# An antibody Fv against a DUF4440 domain-containing protein

## The covered surface

The binder covered a stretch of helix, the loop following it and neighboring strands and loops of a DUF4440 domain-containing protein from Cyclobacteriaceae. All structures and outcomes described here were computed, and none was measured.

Target sequence: MDDVLITTGAGTLISGKKALQDYIKRASGPKMYWIRTPEEIKVNPESKLAWETGTWKGYFEDSDKPVVGGNYSAQWTKKSGIWLIQSQLFVTLTLE

Starting Fv: VH: EVQLVESGGGLVQPGGSLRLSCAASGFPLLGWAIHWVRQAPGKGLEWVASIYVSGSNTYYADSVKGRFTISADTSKNTAYLQMNSLRAEDTAVYYCARSEYGWPIDYWGQGTLVTVSS VL: DIQMTQSPSSLSASVGDRVTITCRASQSIDDSLAWYQQKPGKAPKLLIYSAEDLESGVPSRFSGSRSGTDFTLTISSLQPEDFATYYCQQSYSTLYTFGQGTKVEIK

Predicted complex (target, then binder):
Amino acid sequence: MDDVLITTGAGTLISGKKALQDYIKRASGPKMYWIRTPEEIKVNPESKLAWETGTWKGYFEDSDKPVVGGNYSAQWTKKSGIWLIQSQLFVTLTLE
Amino acid sequence: EVQLVESGGGLVQPGGSLRLSCAASGFPLLGWAIHWVRQAPGKGLEWVASIYVSGSNTYYADSVKGRFTISADTSKNTAYLQMNSLRAEDTAVYYCARSEYGWPIDYWGQGTLVTVSS
Amino acid sequence: DIQMTQSPSSLSASVGDRVTITCRASQSIDDSLAWYQQKPGKAPKLLIYSAEDLESGVPSRFSGSRSGTDFTLTISSLQPEDFATYYCQQSYSTLYTFGQGTKVEIK
């Protein structure tokens, strides 16, 4: 989404596709991968909106032990005819 | 306003111990990695240790492995460097610094001096 | 461990000069290289990240480049406030390493 809104796990607000692209480009530390695990999805077909919640974990590429994680929520929209993420909220929590 | 304030430096004899603190304000430590980087007088920068606070994952330079322990207390928003079996070559200004996971170090504290001398 | 070999160790230059500092990695580190500036008695300051990208608030006379495992910091027209020591740092590994530094002095 060109008007996507994201709050990072560290609390940084990213507004719009360009800001997200710039944020991703800034990543220059050890390479990481991310896994989201959806736990609940609720759809309102009349508004063409969906709400998703779950957990997320981040890993360094050569490890299967998580280094960071927490909870997220996402709002999806189908206004363009396909489901796209319009917003996501992340929070970093202590891993168990 | 982001701040990192190091404390706990001082004079210590070889073989002694010292604990450095890095008090963070303006951001929650839990979402970040904390790094200790030292600089001997007149010398360059040397990375010492890192902690990725959310998972409590720690990494150490070979020169300090087994002697230094990095830790964090999210309730006090403070990271620590426990330094044991200190040697003269550990004499340096110790900086703490932060980075988001997978990101560059974007902020450094002002440093605290550790002097190891007989 | 990944070694970073920085050159020169020092240089003298005049205001307005073009200055080039080189850093070589002992293995491939992709673009995971940063450049820092440090003035006497101060903490380091981030200039360049991802080898070529300018940190916010850093003057455009600073630029970074990469050719394989060779990385270059360039100051296109040296200003009085640029006399400092510069360090490269690899962040490809969780075991970070710095170059030994380059001191830029007034000629």

Numbering runs sequentially along each chain; H: and L: mark the binder's heavy and light chains, and target residues have no prefix. Initially, CDR-H3 and the light chain met the helix at Y23, K25 and R26 and the loop from A27 to P30. CDR-H2 lay against F60, P66 to G69 and the C-terminal segment. Each trial was compared with the reference, the best design up to that point.

## The helix and its flanks

Trial 1. Bearing H:W103H/L:T94R, the binder was predicted to bind more strongly. The smaller histidine kept tryptophan's contacts with Y23, R26 and A27. In CDR-L3, arginine still lay against P30 and F60 and added a salt bridge to D62, a plausible source of the gain, although neither change was tested alone. Both entered the reference.

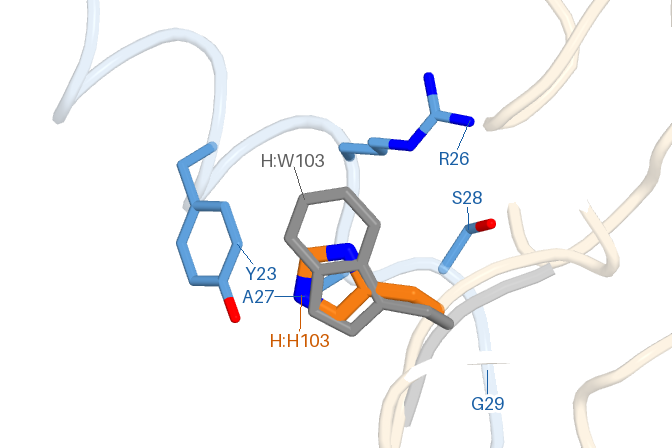
H:W103H near Y23, R26 and A27, with the old side chain in gray, the new one in orange and target residues in blue. The close-ups each come from a single predicted structure, whose polar contacts are dashed; the discussion ignores those that don't recur across predictions.

Trial 2. For L:Y49K/L:Y96D, predicted affinity declined from the reference. Replacing the framework tyrosine beside R26 with lysine brought like charges together, while aspartate gave up the contact of L:Y96 with P30. Repulsion and lost packing may both have contributed, and the pair was discarded.

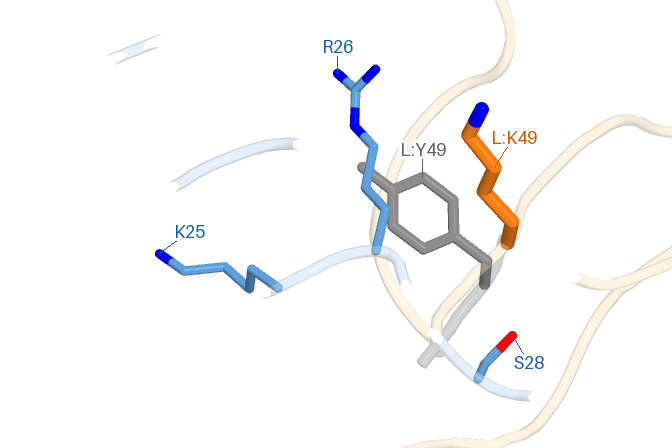
L:Y49K with K25, R26 and S28.

## CDR-H2 and the tip of CDR-H3

Trial 3. H:G55N/H:N57L left modelled binding about where it was. Asparagine touched V67 but lacked the backbone hydrogen bond that glycine had made to it, and position H:57 switched from V67 to F60. H:S54 also lost its bond to L93. The new contacts may have offset the losses; the reference stayed unchanged.

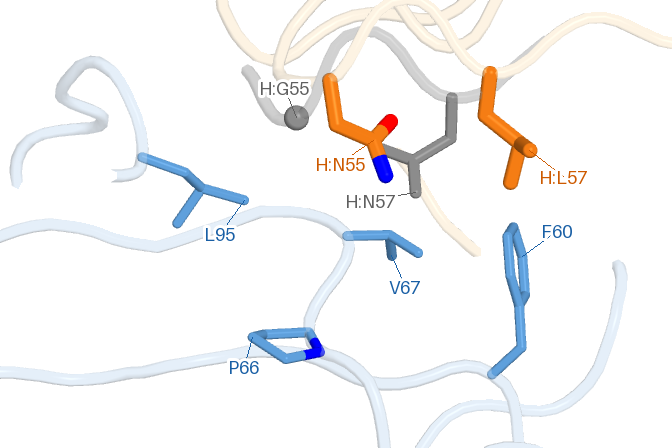
H:G55N and H:N57L with F60, P66, V67 and L95.

Trial 4. With H:G55N/H:G102Y/H:H103F/L:A51D, the binder was expected to bind far less strongly. Tyrosine kept glycine's backbone bonds to S28 and G29 and reached Y23, A27, M32 and W34, but the adjacent phenylalanine lost Y23. H:N55 bonded to the P66 backbone as H:S54 lost its bond to L95, and position L:51 remained without a steady contact. Two neighboring bulky rings may have crowded the CDR-H3 tip. Nothing was retained.

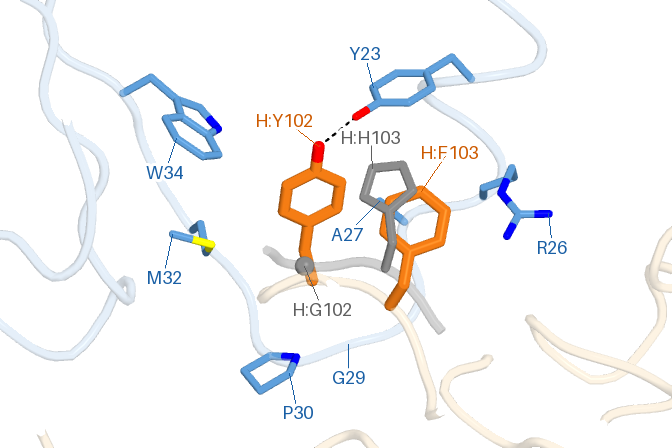
H:G102Y and H:H103F with Y23, R26, A27, M32 and W34.

Trial 5. The affinity prediction for H:H103M/L:Y49Q fell below the reference. Methionine held R26 and A27 but not Y23. Glutamine still touched R26, yet that arginine lost its salt bridge with L:E55 and its contact with H:P104. This suggested a less favorable setting for R26, and the pair was dropped.

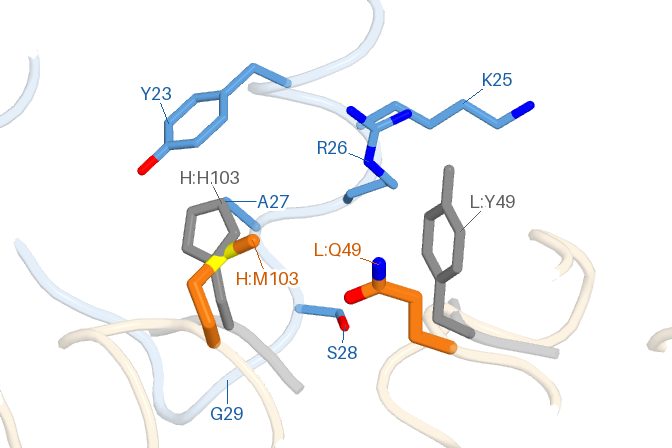
H:H103M and L:Y49Q with Y23, K25, R26 and A27.

Trial 6. H:S56H/H:N57R/H:G102P/L:D53Y pushed predicted binding upward. Proline preserved the backbone bonds to S28 and G29, added nonpolar contact with A27 and M32, and may have stiffened the loop. Histidine engaged T94 and the L95 backbone from a position that had lacked steady contacts, and arginine reached K65 as well as V67. L:Y53 rested against K25, giving up aspartate's salt bridge. The contributions could not be separated, and all four changes were carried forward.

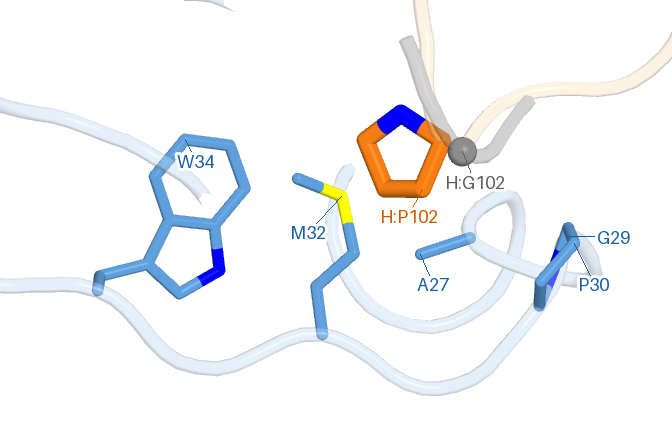
H:G102P with A27, G29, P30, M32 and W34.

## Around R26, M32 and D62

Trial 7. Carrying L:Y49D/L:R94K, the binder bound less strongly in the model. Aspartate formed a salt bridge with R26, and lysine kept the F60 contact and the D62 salt bridge while also touching P30. Apart from H:P104 losing R26, the contacts did little to explain the decline. Tyrosine's broad face may have suited R26 better than an opposite charge did. Neither change was kept.

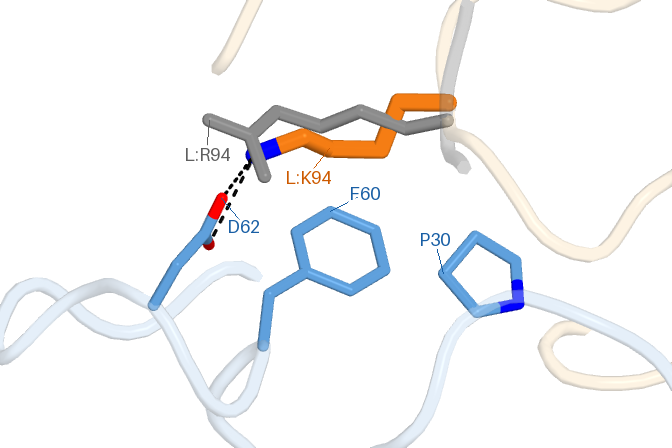
L:R94K with P30, F60 and D62.

Trial 8. For H:G31S/H:H56N/H:P102Q/L:Y49Q, computed affinity was lower than the reference. Serine made firmer contact with A10, but H:E100 lost A10 and its hydrogen bonds to T8 and Y23. H:N56 let go of T94 and L95, H:Q102 traded A27 for a bond to the P30 backbone, and L:Q49 only grazed R26. The losses were too dispersed to single out a cause, and the set was rejected.

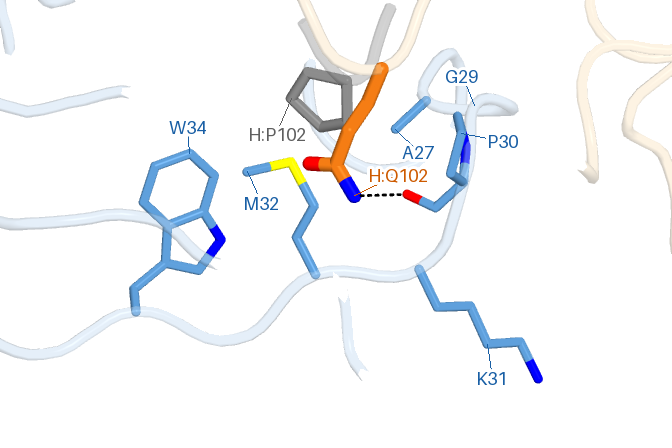
H:P102Q with A27, G29, P30 and M32.

Trial 9. H:Y101V/H:H103M moved predicted binding upward. Valine kept tyrosine's contact with M32 but gave up F60. Methionine lay against Y23, R26 and A27 without histidine's hydrogen bonds. No added contact explained the gain, though flexible or compact nonpolar side chains may have fitted better beside H:P102. Methionine reached Y23 here, unlike in trial 5, suggesting that its fit depended on its neighbors. The pair joined the reference.

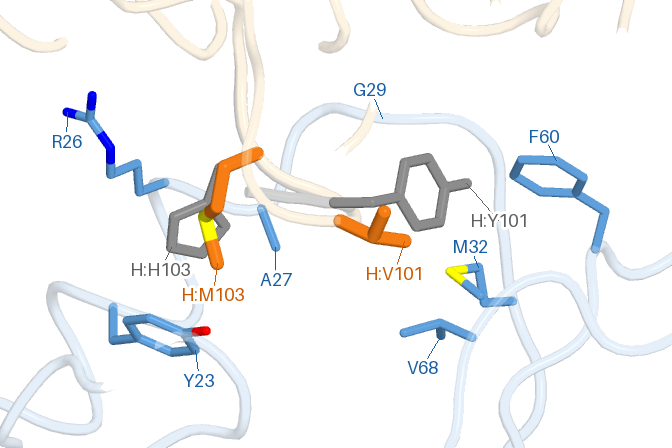
H:Y101V and H:H103M with Y23, R26, A27, M32 and F60.

## The light-chain rim and the K25 to P30 segment

Trial 10. With L:S50W/L:R94N, the binder was predicted to bind less strongly. Tryptophan touched S28 but lost serine's hydrogen bond to the K25 backbone, and L:S32 lost its bond to S28. Asparagine stayed against F60 but, being neutral, could not form the D62 salt bridge. The added packing apparently did not repay these polar losses, so the reference stood.

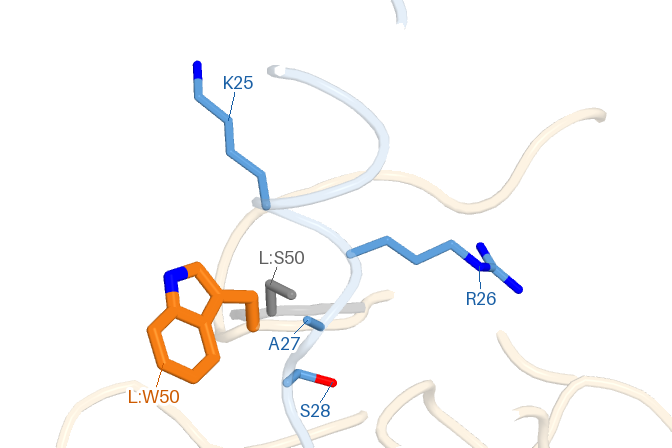
L:S50W with K25, R26, A27 and S28.

Trial 11. Predicted affinity for L:D31A/L:Y53F showed no real departure from the reference. The aspartate had only brushed S28, and alanine made no steady contact. Phenylalanine lay against K25 as tyrosine had, suggesting that the hydroxyl was dispensable. The changes were not adopted.

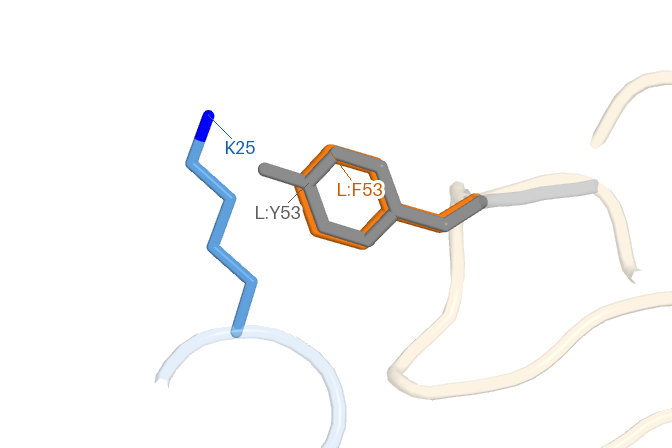
L:Y53F with K25.

Trial 12. H:G55R/L:S50N drove modelled binding sharply downward. Arginine spread over P66, V67 and V68 and bonded to the L95 backbone, but the backbone bonds from H:55 to V67 and from H:S54 to L95 disappeared. Asparagine bonded to the K25 and A27 backbones, while L:S32 again lost S28. New side-chain contacts seemed a poor substitute for the original hydrogen bonds, and both changes were discarded.

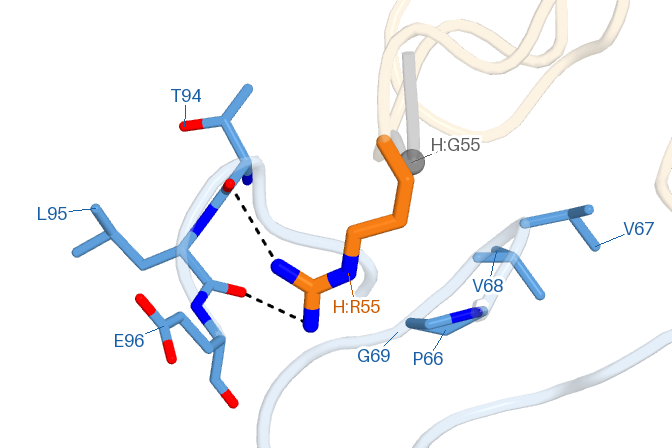
H:G55R with P66, V67, V68 and L95.

## The heavy-chain loops at M32 and the strands

Trial 13. Bearing H:P102M/L:S93D, the binder was expected to bind with about the same strength. Methionine retained M32 and the backbone bonds to S28 and G29, exchanging A27 for W34, while H:E100 lost its bonds to T8 and Y23. Position L:93 stayed at the fringe of P30. The site apparently tolerated a flexible nonpolar chain, but the reference was unchanged.

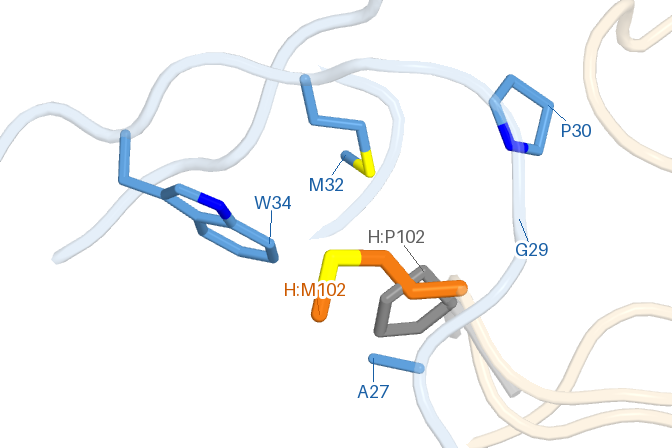
H:P102M with A27, G29, M32 and W34.

Trial 14. For H:L30Y/H:S54L/H:P102W/H:M103V, predicted affinity fell steeply. Leucine made nonpolar contacts but forfeited serine's hydrogen bonds to G69, L93 and L95, and H:Y30 shifted from T94 to T92. Tryptophan added W34, whereas the short valine lost Y23 and A27. H:R57 also left K65 and V67. Both CDR-H2 and CDR-H3 therefore appeared compromised, and the set was dropped.

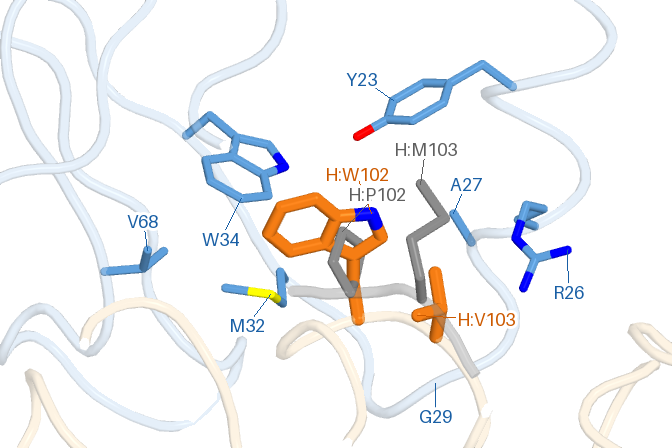
H:P102W and H:M103V with Y23, R26, A27, M32 and W34.

Trial 15. H:S54I/H:R57V/H:M103T/L:Y92V sent computed binding far downward. Isoleucine, like leucine, replaced the hydrogen bonds of H:S54 with packing, and threonine, like valine, reached only R26. H:V57 kept K65 and V67, and position L:92 remained peripheral. The parallels with trial 14 pointed to H:54 and H:103 without separating them. None of the changes was retained.

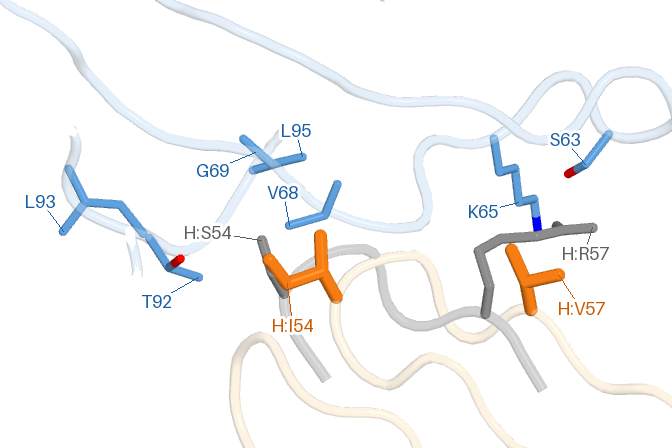
H:S54I and H:R57V with K65, V68, G69, L93 and L95.

## Side chains beside S28, V67 and K25

Trial 16. With L:E55W/L:S91Q, the binder was predicted to bind less strongly. Tryptophan removed the R26 salt bridge and found no steady contact in return. Glutamine bonded to S28, though no longer to its backbone, and H:P102 and H:P104 lost A27 and R26, respectively. Removing the charge partner of R26 was a plausible cause, and the pair was rejected.

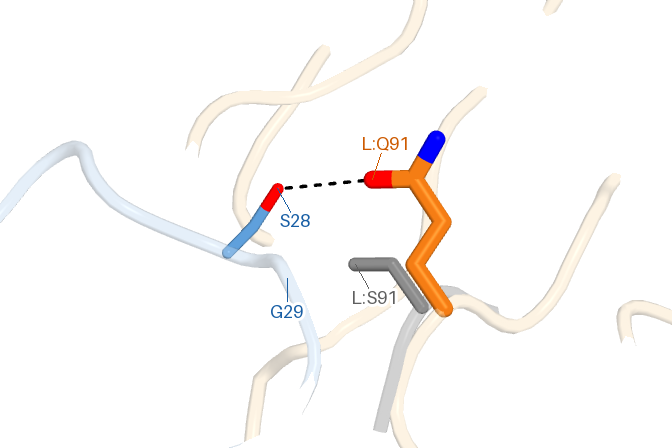
L:S91Q with S28 and G29.

Trial 17. Modelled affinity for H:G55K/L:Y53F declined from the reference. Phenylalanine again kept K25. Lysine behaved like arginine in trial 12, covering P66 to V68 and bonding to L95 at the expense of the same backbone bonds. Because L:Y53F had appeared harmless in trial 11, lysine was the likelier cause. The reference was kept.

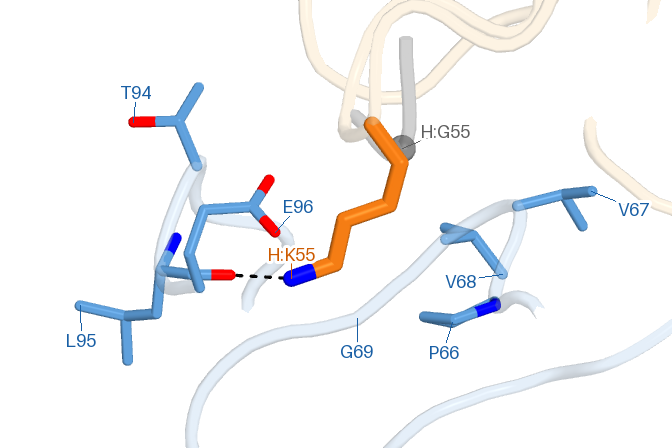
H:G55K with P66, V67, V68 and L95.

Trial 18. L:Y53T/L:Y92G lowered predicted binding. Threonine scarcely reached K25, whose long side chain had rested against the aromatic ring. Position L:92 remained marginal to P30, although glycine might have loosened CDR-L3. These changes were also left out.

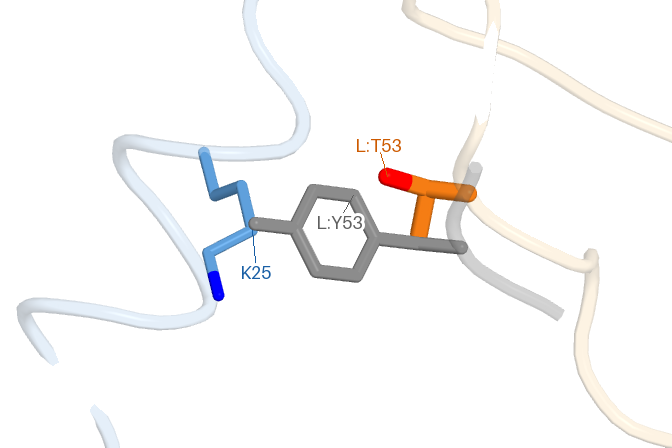
L:Y53T with K25.

## The resulting interface

The best design was that of trial 9, differing from the start by H:S56H/H:N57R/H:Y101V/H:G102P/H:W103M and L:D53Y/L:T94R. It was predicted to bind far more strongly than the starting Fv, and its interface was modelled with confidence.

Final Fv: VH: EVQLVESGGGLVQPGGSLRLSCAASGFPLLGWAIHWVRQAPGKGLEWVASIYVSGHRTYYADSVKGRFTISADTSKNTAYLQMNSLRAEDTAVYYCARSEVPMPIDYWGQGTLVTVSS VL: DIQMTQSPSSLSASVGDRVTITCRASQSIDDSLAWYQQKPGKAPKLLIYSAEYLESGVPSRFSGSRSGTDFTLTISSLQPEDFATYYCQQSYSRLYTFGQGTKVEIK

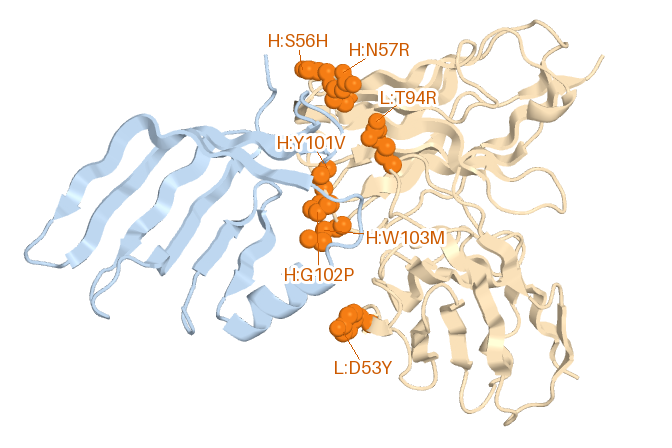
The final complex, with the target in pale blue, the binder in pale orange and side chains differing from the start as orange spheres.

Since changes were always tested in groups, the preferences at individual positions remained inferences. At the CDR-H3 tip, the predictions favored moderately sized nonpolar residues: valine at H:101 against M32, proline or methionine at H:102 with its backbone bonded to S28 and G29, and a side chain at H:103 that spanned Y23, R26 and A27, as methionine did in the final design. Large aromatics at H:102 and short branched residues at H:103 appeared only in designs predicted to be much weaker.

Along the strands and C-terminal segment, the predictions favored small residues that preserved hydrogen bonds to the target backbone, namely H:S54 and H:G55, with H:H56 and H:R57 extending the contact. Bulky hydrophobic residues at H:54 and long basic ones at H:55 were best avoided, whereas H:N55 was tolerated in one combination.

In the light chain, they favored tyrosine at L:49 and glutamate at L:55 around R26, an aromatic ring at L:53 against K25, serines at L:50 and L:91 bonding to the target backbone, and arginine at L:94 opposite D62. A positive charge beside R26 was disfavored, as was extra bulk that came at the cost of established backbone hydrogen bonds.